Scientist: The surface in question is a largely helical face, with adjoining loops, on an anti-sigma-factor antagonist from Thioalkalivibrio. A 64-residue minibinder covers it.

Target: MLEGATLRFSGPLTFATAPALMARGEELLPRLPPSAALDLSGATRVDSAGIALLVEFWRQRERAGARLVWTAVPEDLRPLLVLYRLEELLGPDPAV

Starting binder: MKSIEEIAFDLAELFGWDVFYNEDGDVAYIFRDPNGNVASEGKVKDLSPENIKFLEKLYERFLQ

Here is the predicted structure of the unmutated complex.
């Protein structure tokens, strides 16, 4: 079942917004199919607290035996992902 | 039972955050975007209940 396989967040992904986004993730992540994507195309700013939240979302999915990958990752965020050894969470390029 | 300040330091070590004692002895934090601009800053003692719950959840999930 791949219906609703993508969860999109928009706006700032920062320490200031992370609590609200966490609450949304707690509501929506259980509704996703076993293989799903987190679409970051709408992210306007990202800081390292926002990255920690995304890793927490991935961690929740993995503990449930499910997969969550990140798609449409802003290019300036990629060096941080490499630094944290998180590039394995990246999905395919958003060309499709 | 860890204090929220202890939690913040532990998470800072794990995720590479800037968490430190300021000149007044308070625990402070700075989060920067990839361009180096300050995205968030403040003192741990001034965190909202929502921010505290966020940190506590990260601690539970990664450091418990």
């Amino acid at each position: 079942m791949l219906e609703g396989a993508t969860l999109r967040f928009s706006g700032p992904l920062t320490f200031a917004t992370a609590p609200a986004l966490m609450a949304r993730g707690e509501e929506l992540l259980p509704r996703l199919p076993p293989s799903a994507a987190l679409d970051l195309s709408g992210a306007t700013r990202v800081d390292s607290a926002g990255i920690a939240l995304l890793v927490e979302f991935w961690r929740q999915r993995e503990r449930a035996g499910a997969r969550l990958v990140w798609t449409a990752v802003p290019e300036d965020l990629r060096p941080l992902l490499v630094l944290y050894r998180l590039e394995e969470l990246l999905g395919p390029d958003p060309a499709v | 039972m860890k204090s929220i300040e202890e939690i913040a330091f532990d998470l800072a070590e794990l995720f590479g955050w800037d968490v430190f004692y300021n000149e007044d002895g308070d625990v402070a934090y700075i989060f920067r975007d990839p361009n180096g601009n300050v995205a968030s800053e403040g003192k741990v003692k001034d965190l909202s209940p929502e921010n505290i719950k966020f940190l506590e959840k990260l601690y539970e999930r990664f450091l418990q």

Colleague: All structures and binding effects here are computed rather than measured, and may be mistaken.

Scientist: The first trial swaps F31W+D33P+F54I into the binder. Strand residue Phe31 contacts target Phe15, Asp47 and Ala49; loop residue Asp33 grazes target Val46 and Asp47; Phe54, in the second helix, meets target Phe15, Ala18, Met22 and Leu53. Tighter or looser?

Colleague: Far looser, by prediction, with no dependable pose. Reshaping both aromatics may spoil their fit, though proline could also distort the loop.

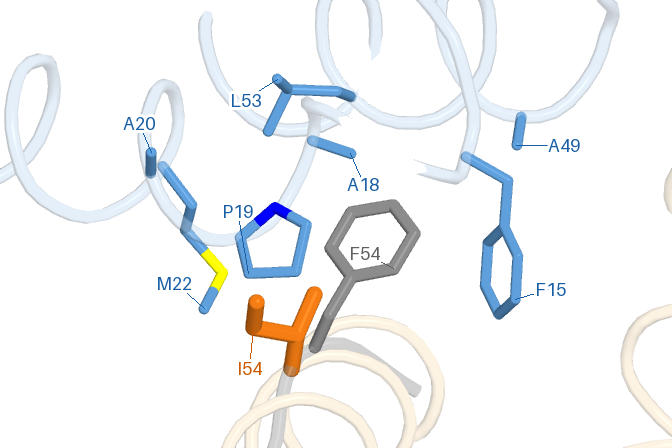
F54I overlaid on the earlier pose near target Phe15 and Met22, with the old side chain gray, the new orange and target residues blue. Throughout, dashed lines are the polar contacts of just the one model drawn; the description keeps to bonds found in a majority of the models.

Scientist: In R32W+F62M, Arg32 brushes target Val46, Asp47 and Ser48, while Phe62 rests on target Val55, Glu56 and Arg59. Improvement or liability?

Colleague: Neither; it's predicted to be neutral. Trp32 stays peripheral and Met62 keeps only target Arg59. A new hydrogen bond from binder Gln64 to target Arg63 may compensate.

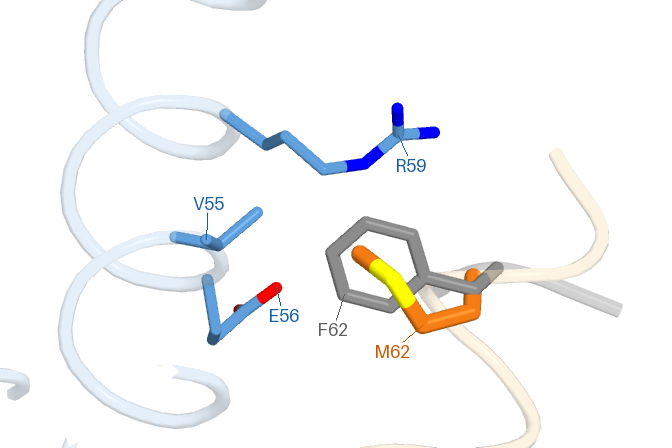
F62M beside target Val55, Glu56 and Arg59.

Scientist: Lys57 touches target Met22 and pairs with target Glu26. Arg61 pairs with target Glu56 but sits near target Arg63. What's K57R+R61E likely to do to binding?

Colleague: Likely nothing, by prediction. Arg57 adds a salt bridge to target Glu56. Glu61 pairs with target Arg63 but faces that same Glu56, so attraction and repulsion may cancel.

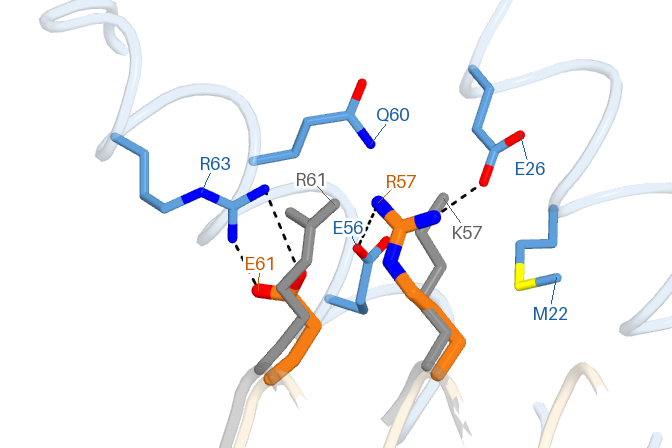
K57R+R61E among target Glu26, Glu56 and Arg63.

Scientist: F15M+K57R repeats that lysine swap. The binder's own Phe15, in the first helix, touches target Ala52 and makes a backbone hydrogen bond with target Tyr84. Affinity-enhancing or reducing?

Colleague: Expected to be neither. Both replacements keep the old contacts, plausibly because greasiness and charge are preserved.

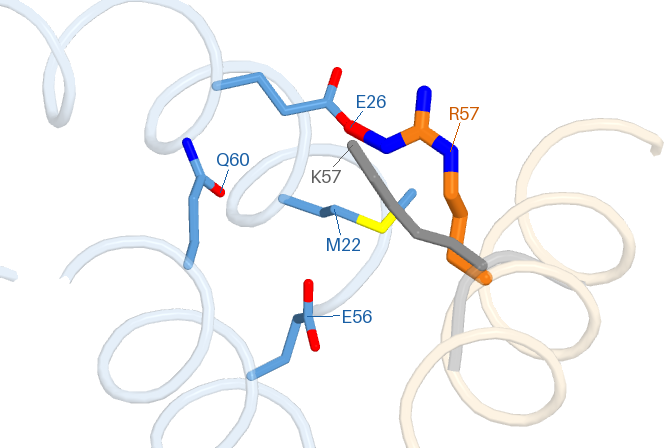
K57R near target Met22 and Glu26.

Scientist: D33M+F54L revisits peripheral Asp33 and Phe54 on the hydrophobic patch. Tighter or looser than the parent, our best design so far?

Colleague: Neither; predicted affinity about matches. The binder shifts, though: Met33 reaches target Arg45 and Leu77, Leu54 moves to target Ala52, and Phe31 trades target Phe15 for Leu80 and Tyr84. New packing may replace what's lost.

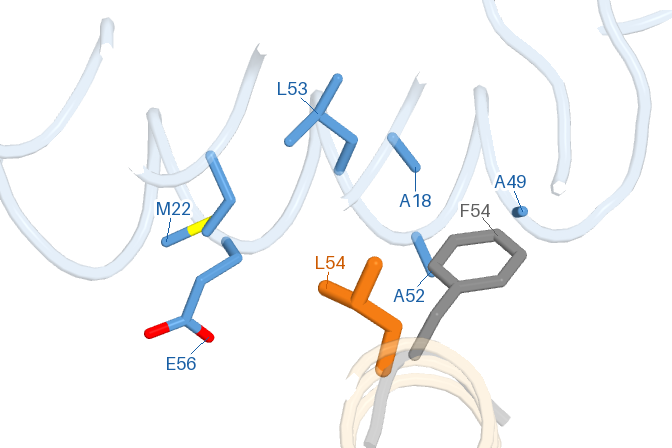
F54L near target Ala52 and Leu53, with the old binder overlaid on the new pose.

Scientist: R32P+L55G changes lightly engaged Arg32 and Leu55, which leans on target Phe15. Does that help or hurt binding?

Colleague: It's a predicted liability, leaving the pose uncertain. Proline disrupts strand hydrogen bonding and glycine destabilizes helices, so the fold itself may suffer.

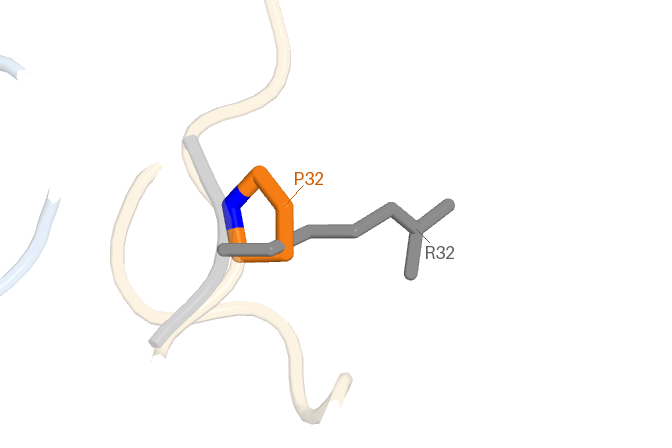
R32P, with no target residue close enough to draw.

Scientist: Phe31, Asn51 and Phe54 all contact target Phe15. What's the likely effect of F31V+N51V+F54M?

Colleague: It's predicted to diminish binding greatly, and no convincing pose emerges. Losing both rings may leave target Phe15 poorly enclosed, but the swaps aren't separated.

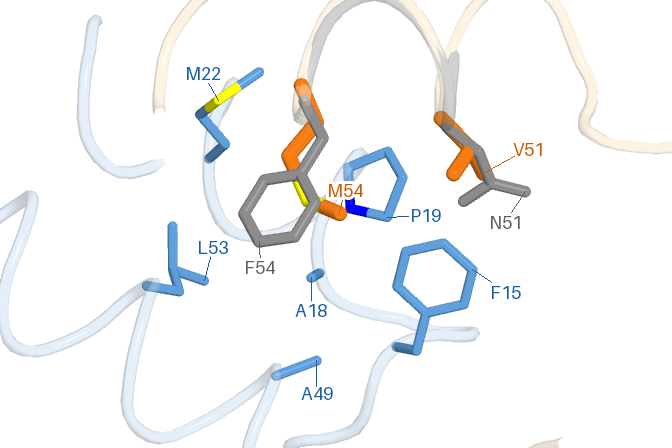
N51V+F54M overlaid on the earlier pose near target Phe15, Pro19 and Met22.

Scientist: Next is Y29W+R32M+L58F. Strand residue Tyr29 touches target Phe15, Arg32 is marginal, and helical Leu58 sits against target Ala52 and Glu56. Should affinity rise or fall?

Colleague: It's expected to fall, with no reliable placement. The larger side chains at 29 and 58 may crowd the interface.

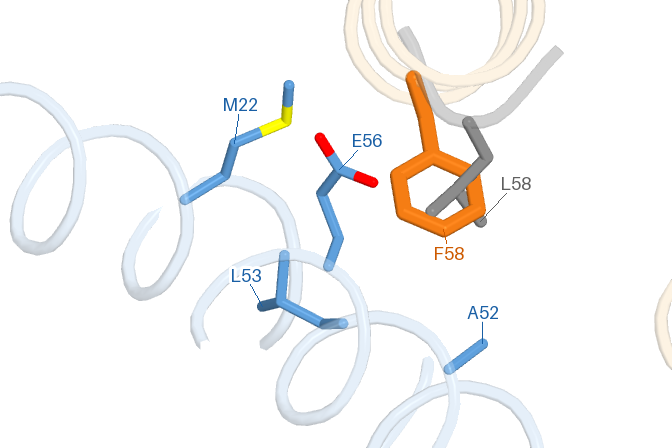
L58F beside target Ala52, Leu53 and Glu56.

Scientist: In A39R+E50D+R61A, strand residue Ala39 meets target Asp47, helical Glu50 meets target Pro19, and Arg61 has its bridge to target Glu56. Tighter or looser?

Colleague: Predicted looser. Asp50 keeps its contact, but Ala61 loses the bridge and Arg39 lands against target Arg45. Charge repulsion plausibly contributes.

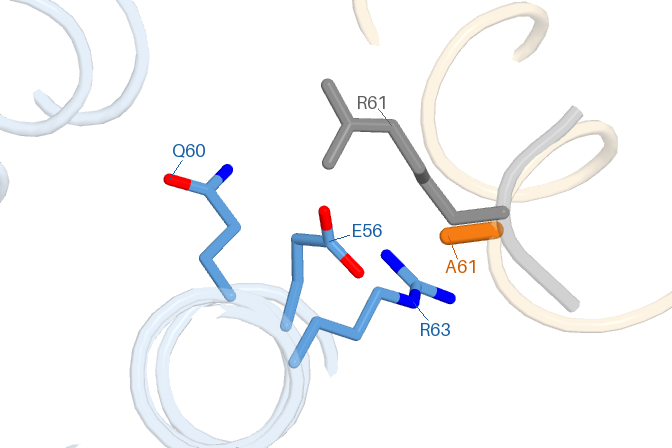
R61A near target Glu56 and Arg63.

Scientist: F31L+V38P+F62I changes the rings on target Phe15 and Val55, plus loop residue Val38, which has no lasting contact. Benefit or liability?

Colleague: Neutral, in the prediction. Leu31 retains target Phe15, while Ile62 keeps just a backbone hydrogen bond with target Arg59. Binder Arg61 loses its bridge, but Asn51 gains a hydrogen bond to target Phe15's backbone, perhaps offsetting that.

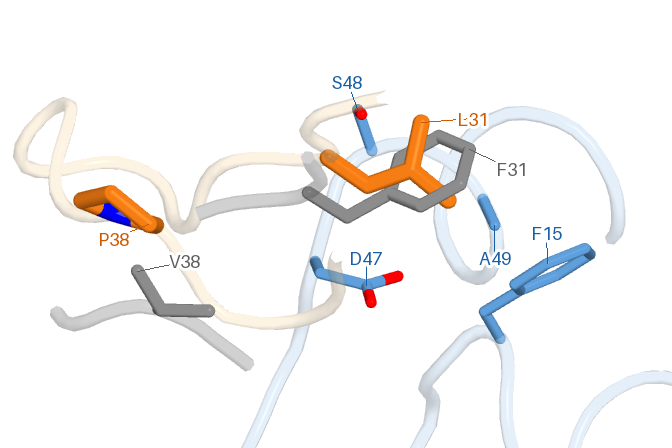
F31L+V38P, with target Phe15, Asp47 and Ala49.

Scientist: Loop residue Leu47 touches target Phe15, and Lys57 contacts target Met22 and Glu26. What's L47F+K57Y likely to do?

Colleague: It's predicted to enhance binding, so this becomes the parent. Phe47 stays on target Phe15. Tyr57 covers target Met22 and Glu56 and hydrogen-bonds to Glu26, although Phe54 leaves Met22. A ring with a polar tip may suit this boundary between greasy and charged surface.

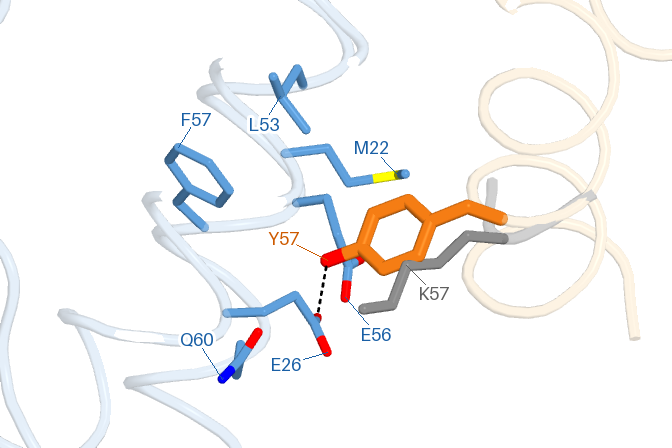
K57Y among target Met22, Glu26 and Glu56.

Scientist: Y29F+L58Q alters Tyr29, on target Phe15, and Leu58, on target Ala52. Enhancing or reducing?

Colleague: Expected to be strongly reducing, with no trustworthy pose. Glutamine may be too polar for that spot, though losing the tyrosine hydroxyl could also matter.

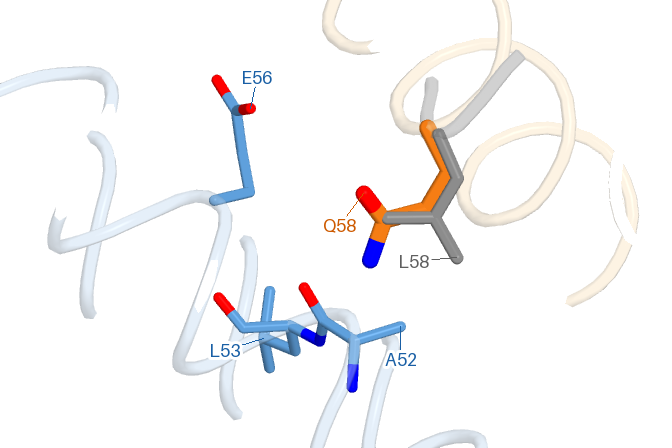
L58Q near target Ala52 and Leu53.

Scientist: With S40K+E50D+L58I, strand residue Ser40 skims target Phe15, Ala16 and Asp47, Glu50 touches target Pro19, and Leu58 touches target Ala52. Tighter or looser?

Colleague: Much looser, as modelled. Asp50 and Ile58 keep their partners, but Lys40 finds none. Binder Ala39 leaves target Asp47, and Arg32 loses a backbone hydrogen bond with target Ser48. The strands may sit less snugly.

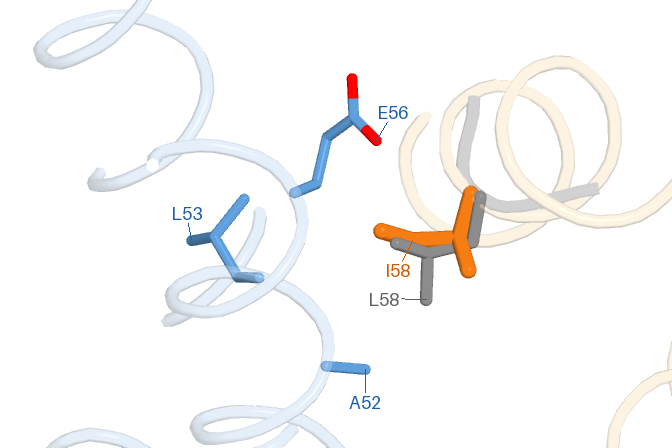
L58I beside target Ala52 and Leu53.

Scientist: Phe47 and Asn51 flank target Phe15, with Glu50 on target Pro19. Does F47Y+E50R+N51Q improve binding or impair it?

Colleague: It's predicted to impair it. Arg50 only grazes target Pro19 and Ala20. Yet Tyr47 and Gln51 hold target Phe15, and Gln51 and Phe54 gain packing, so the contacts don't readily explain this.

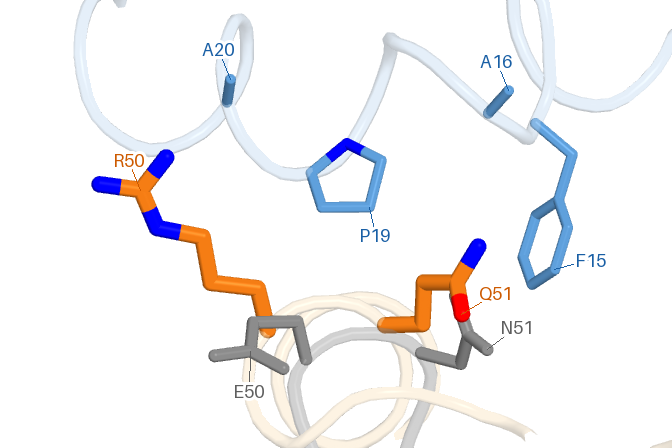
E50R+N51Q near target Phe15, Pro19 and Ala20.

Scientist: F31H+A39G changes Phe31, across target Phe15, Asp47 and Ala49, and Ala39, on target Asp47. What's likely to happen to binding?

Colleague: It's expected to diminish. His31 keeps those partners and hydrogen-bonds to target Ser48, while Gly39 merely brushes target Arg45. Burying a polar ring or loosening the strand could be costly.

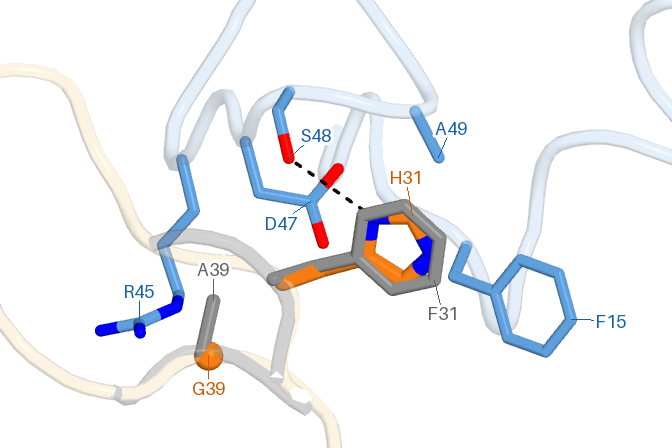
F31H+A39G by target Phe15, Arg45 and Ser48.

Scientist: Loop residue Pro34 now lies on target Asp76, Leu77 and Leu80, and Phe54 on target Phe15, Ala18, Ala49 and Leu53. Is P34Y+F54I expected to enhance or reduce affinity?

Colleague: Expected to reduce it greatly. Tyr34 touches target Val46 and Asp76, abandoning the leucines. Ile54 contacts target Ala18, Pro19 and Met22, losing Phe15. Binder Arg32's backbone bond goes too, though Asp33 pairs with target Arg45. Lost hydrophobic packing is a plausible cause.

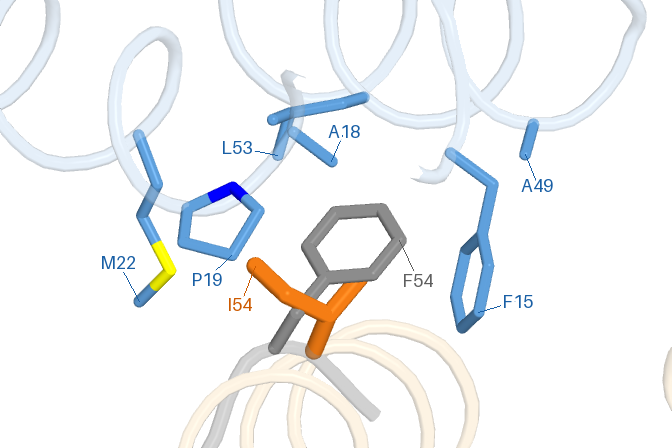
F54I among target Phe15, Ala18, Pro19 and Met22.

Scientist: F31Y+S40D changes Phe31 and the lightly touching Ser40, both near target Phe15 and Asp47. Tighter or looser?

Colleague: Predicted far looser, without a credible pose. The added hydroxyl may fit badly, and Asp40 may repel target Asp47.

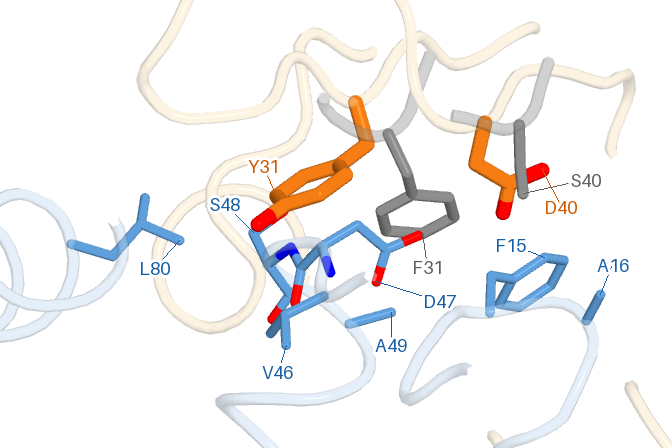
F31Y+S40D overlaid on the earlier pose near target Phe15 and Asp47.

Scientist: P34I+A39L replaces Pro34, on target Asp76, Leu77 and Leu80, and Ala39, on target Asp47. Improvement or liability?

Colleague: A predicted improvement, and the new parent. Ile34 settles on target Pro79 and Leu80, and Leu39 on target Arg45, presumably along its hydrocarbon stem. Better nonpolar packing may outweigh losing Arg32's backbone bond with target Ser48.

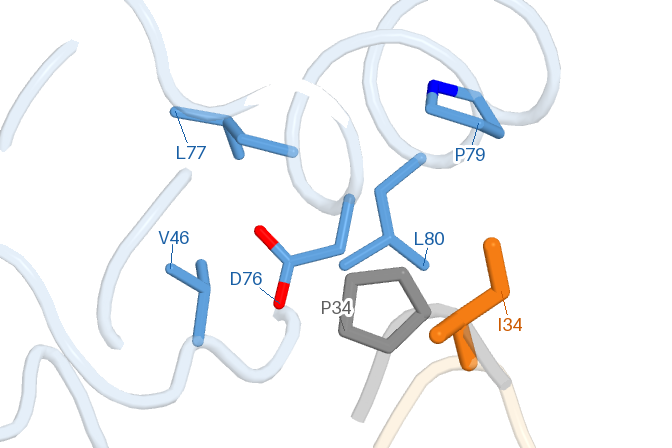
P34I near target Asp76, Pro79 and Leu80.

Scientist: In N37E+F47L+N51Q, loop residue Asn37 has no stable contact, while Phe47 and Asn51 touch target Phe15. What's that likely to do to binding?

Colleague: Likely enhance it, as modelled, and these swaps are kept. Glu37 stays unengaged, and Leu47 and Gln51 hold target Phe15. Binder Phe54 regains target Met22 as Glu50 leaves target Pro19. Gln51 also appeared in a losing variant, and the contacts don't settle which swap helps.

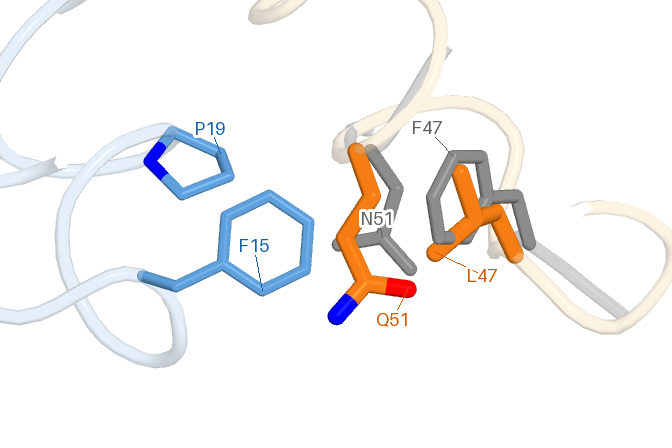
F47L+N51Q beside target Phe15 and Pro19.

Scientist: Which design comes out best overall?

Colleague: That last one, predicted to bind far better than the start, with a confident interface. It carries P34I+N37E+A39L+N51Q+K57Y, and position 47 is back to leucine.

Final binder: MKSIEEIAFDLAELFGWDVFYNEDGDVAYIFRDINGEVLSEGKVKDLSPEQIKFLEYLYERFLQ

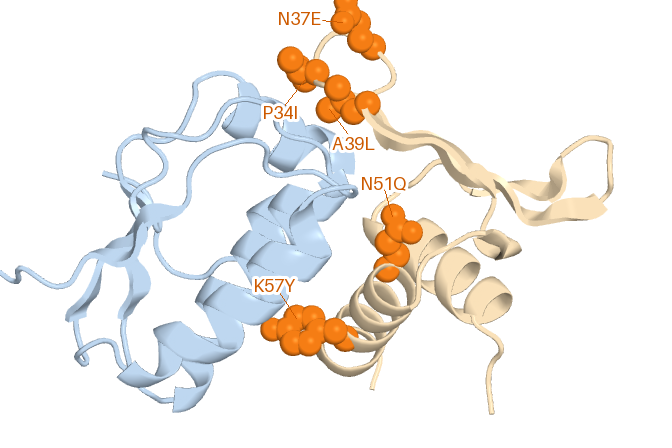
The final complex, target pale blue and binder pale orange, with side chains that differ from the start as orange spheres.

Scientist: So what does this target want from a binder?

Colleague: The predictions favor enclosing target Phe15 with binder Tyr29, Phe31, Leu47, Gln51, Phe54 and Leu55, and keeping Leu58 on target Ala52. Leucine is tolerated at 31 and, with a shifted pose, at 54. Binder Trp17 hydrogen-bonds to target Ser48 but is never varied.

Around that core, they favor aliphatic side chains at 34 and 39, against target Pro79, Leu80 and Arg45, and tyrosine at 57, spanning target Met22 and Glu26. Arg61 pairs with target Glu26 and Glu56, while 62 accepts several hydrophobic residues.

They disfavor larger or more polar rings at 31, isoleucine at 54, replacing Leu58, charges at 39 or 40, and glycine in the contacting helix or strand. Every trial combines swaps, so each preference remains an inference.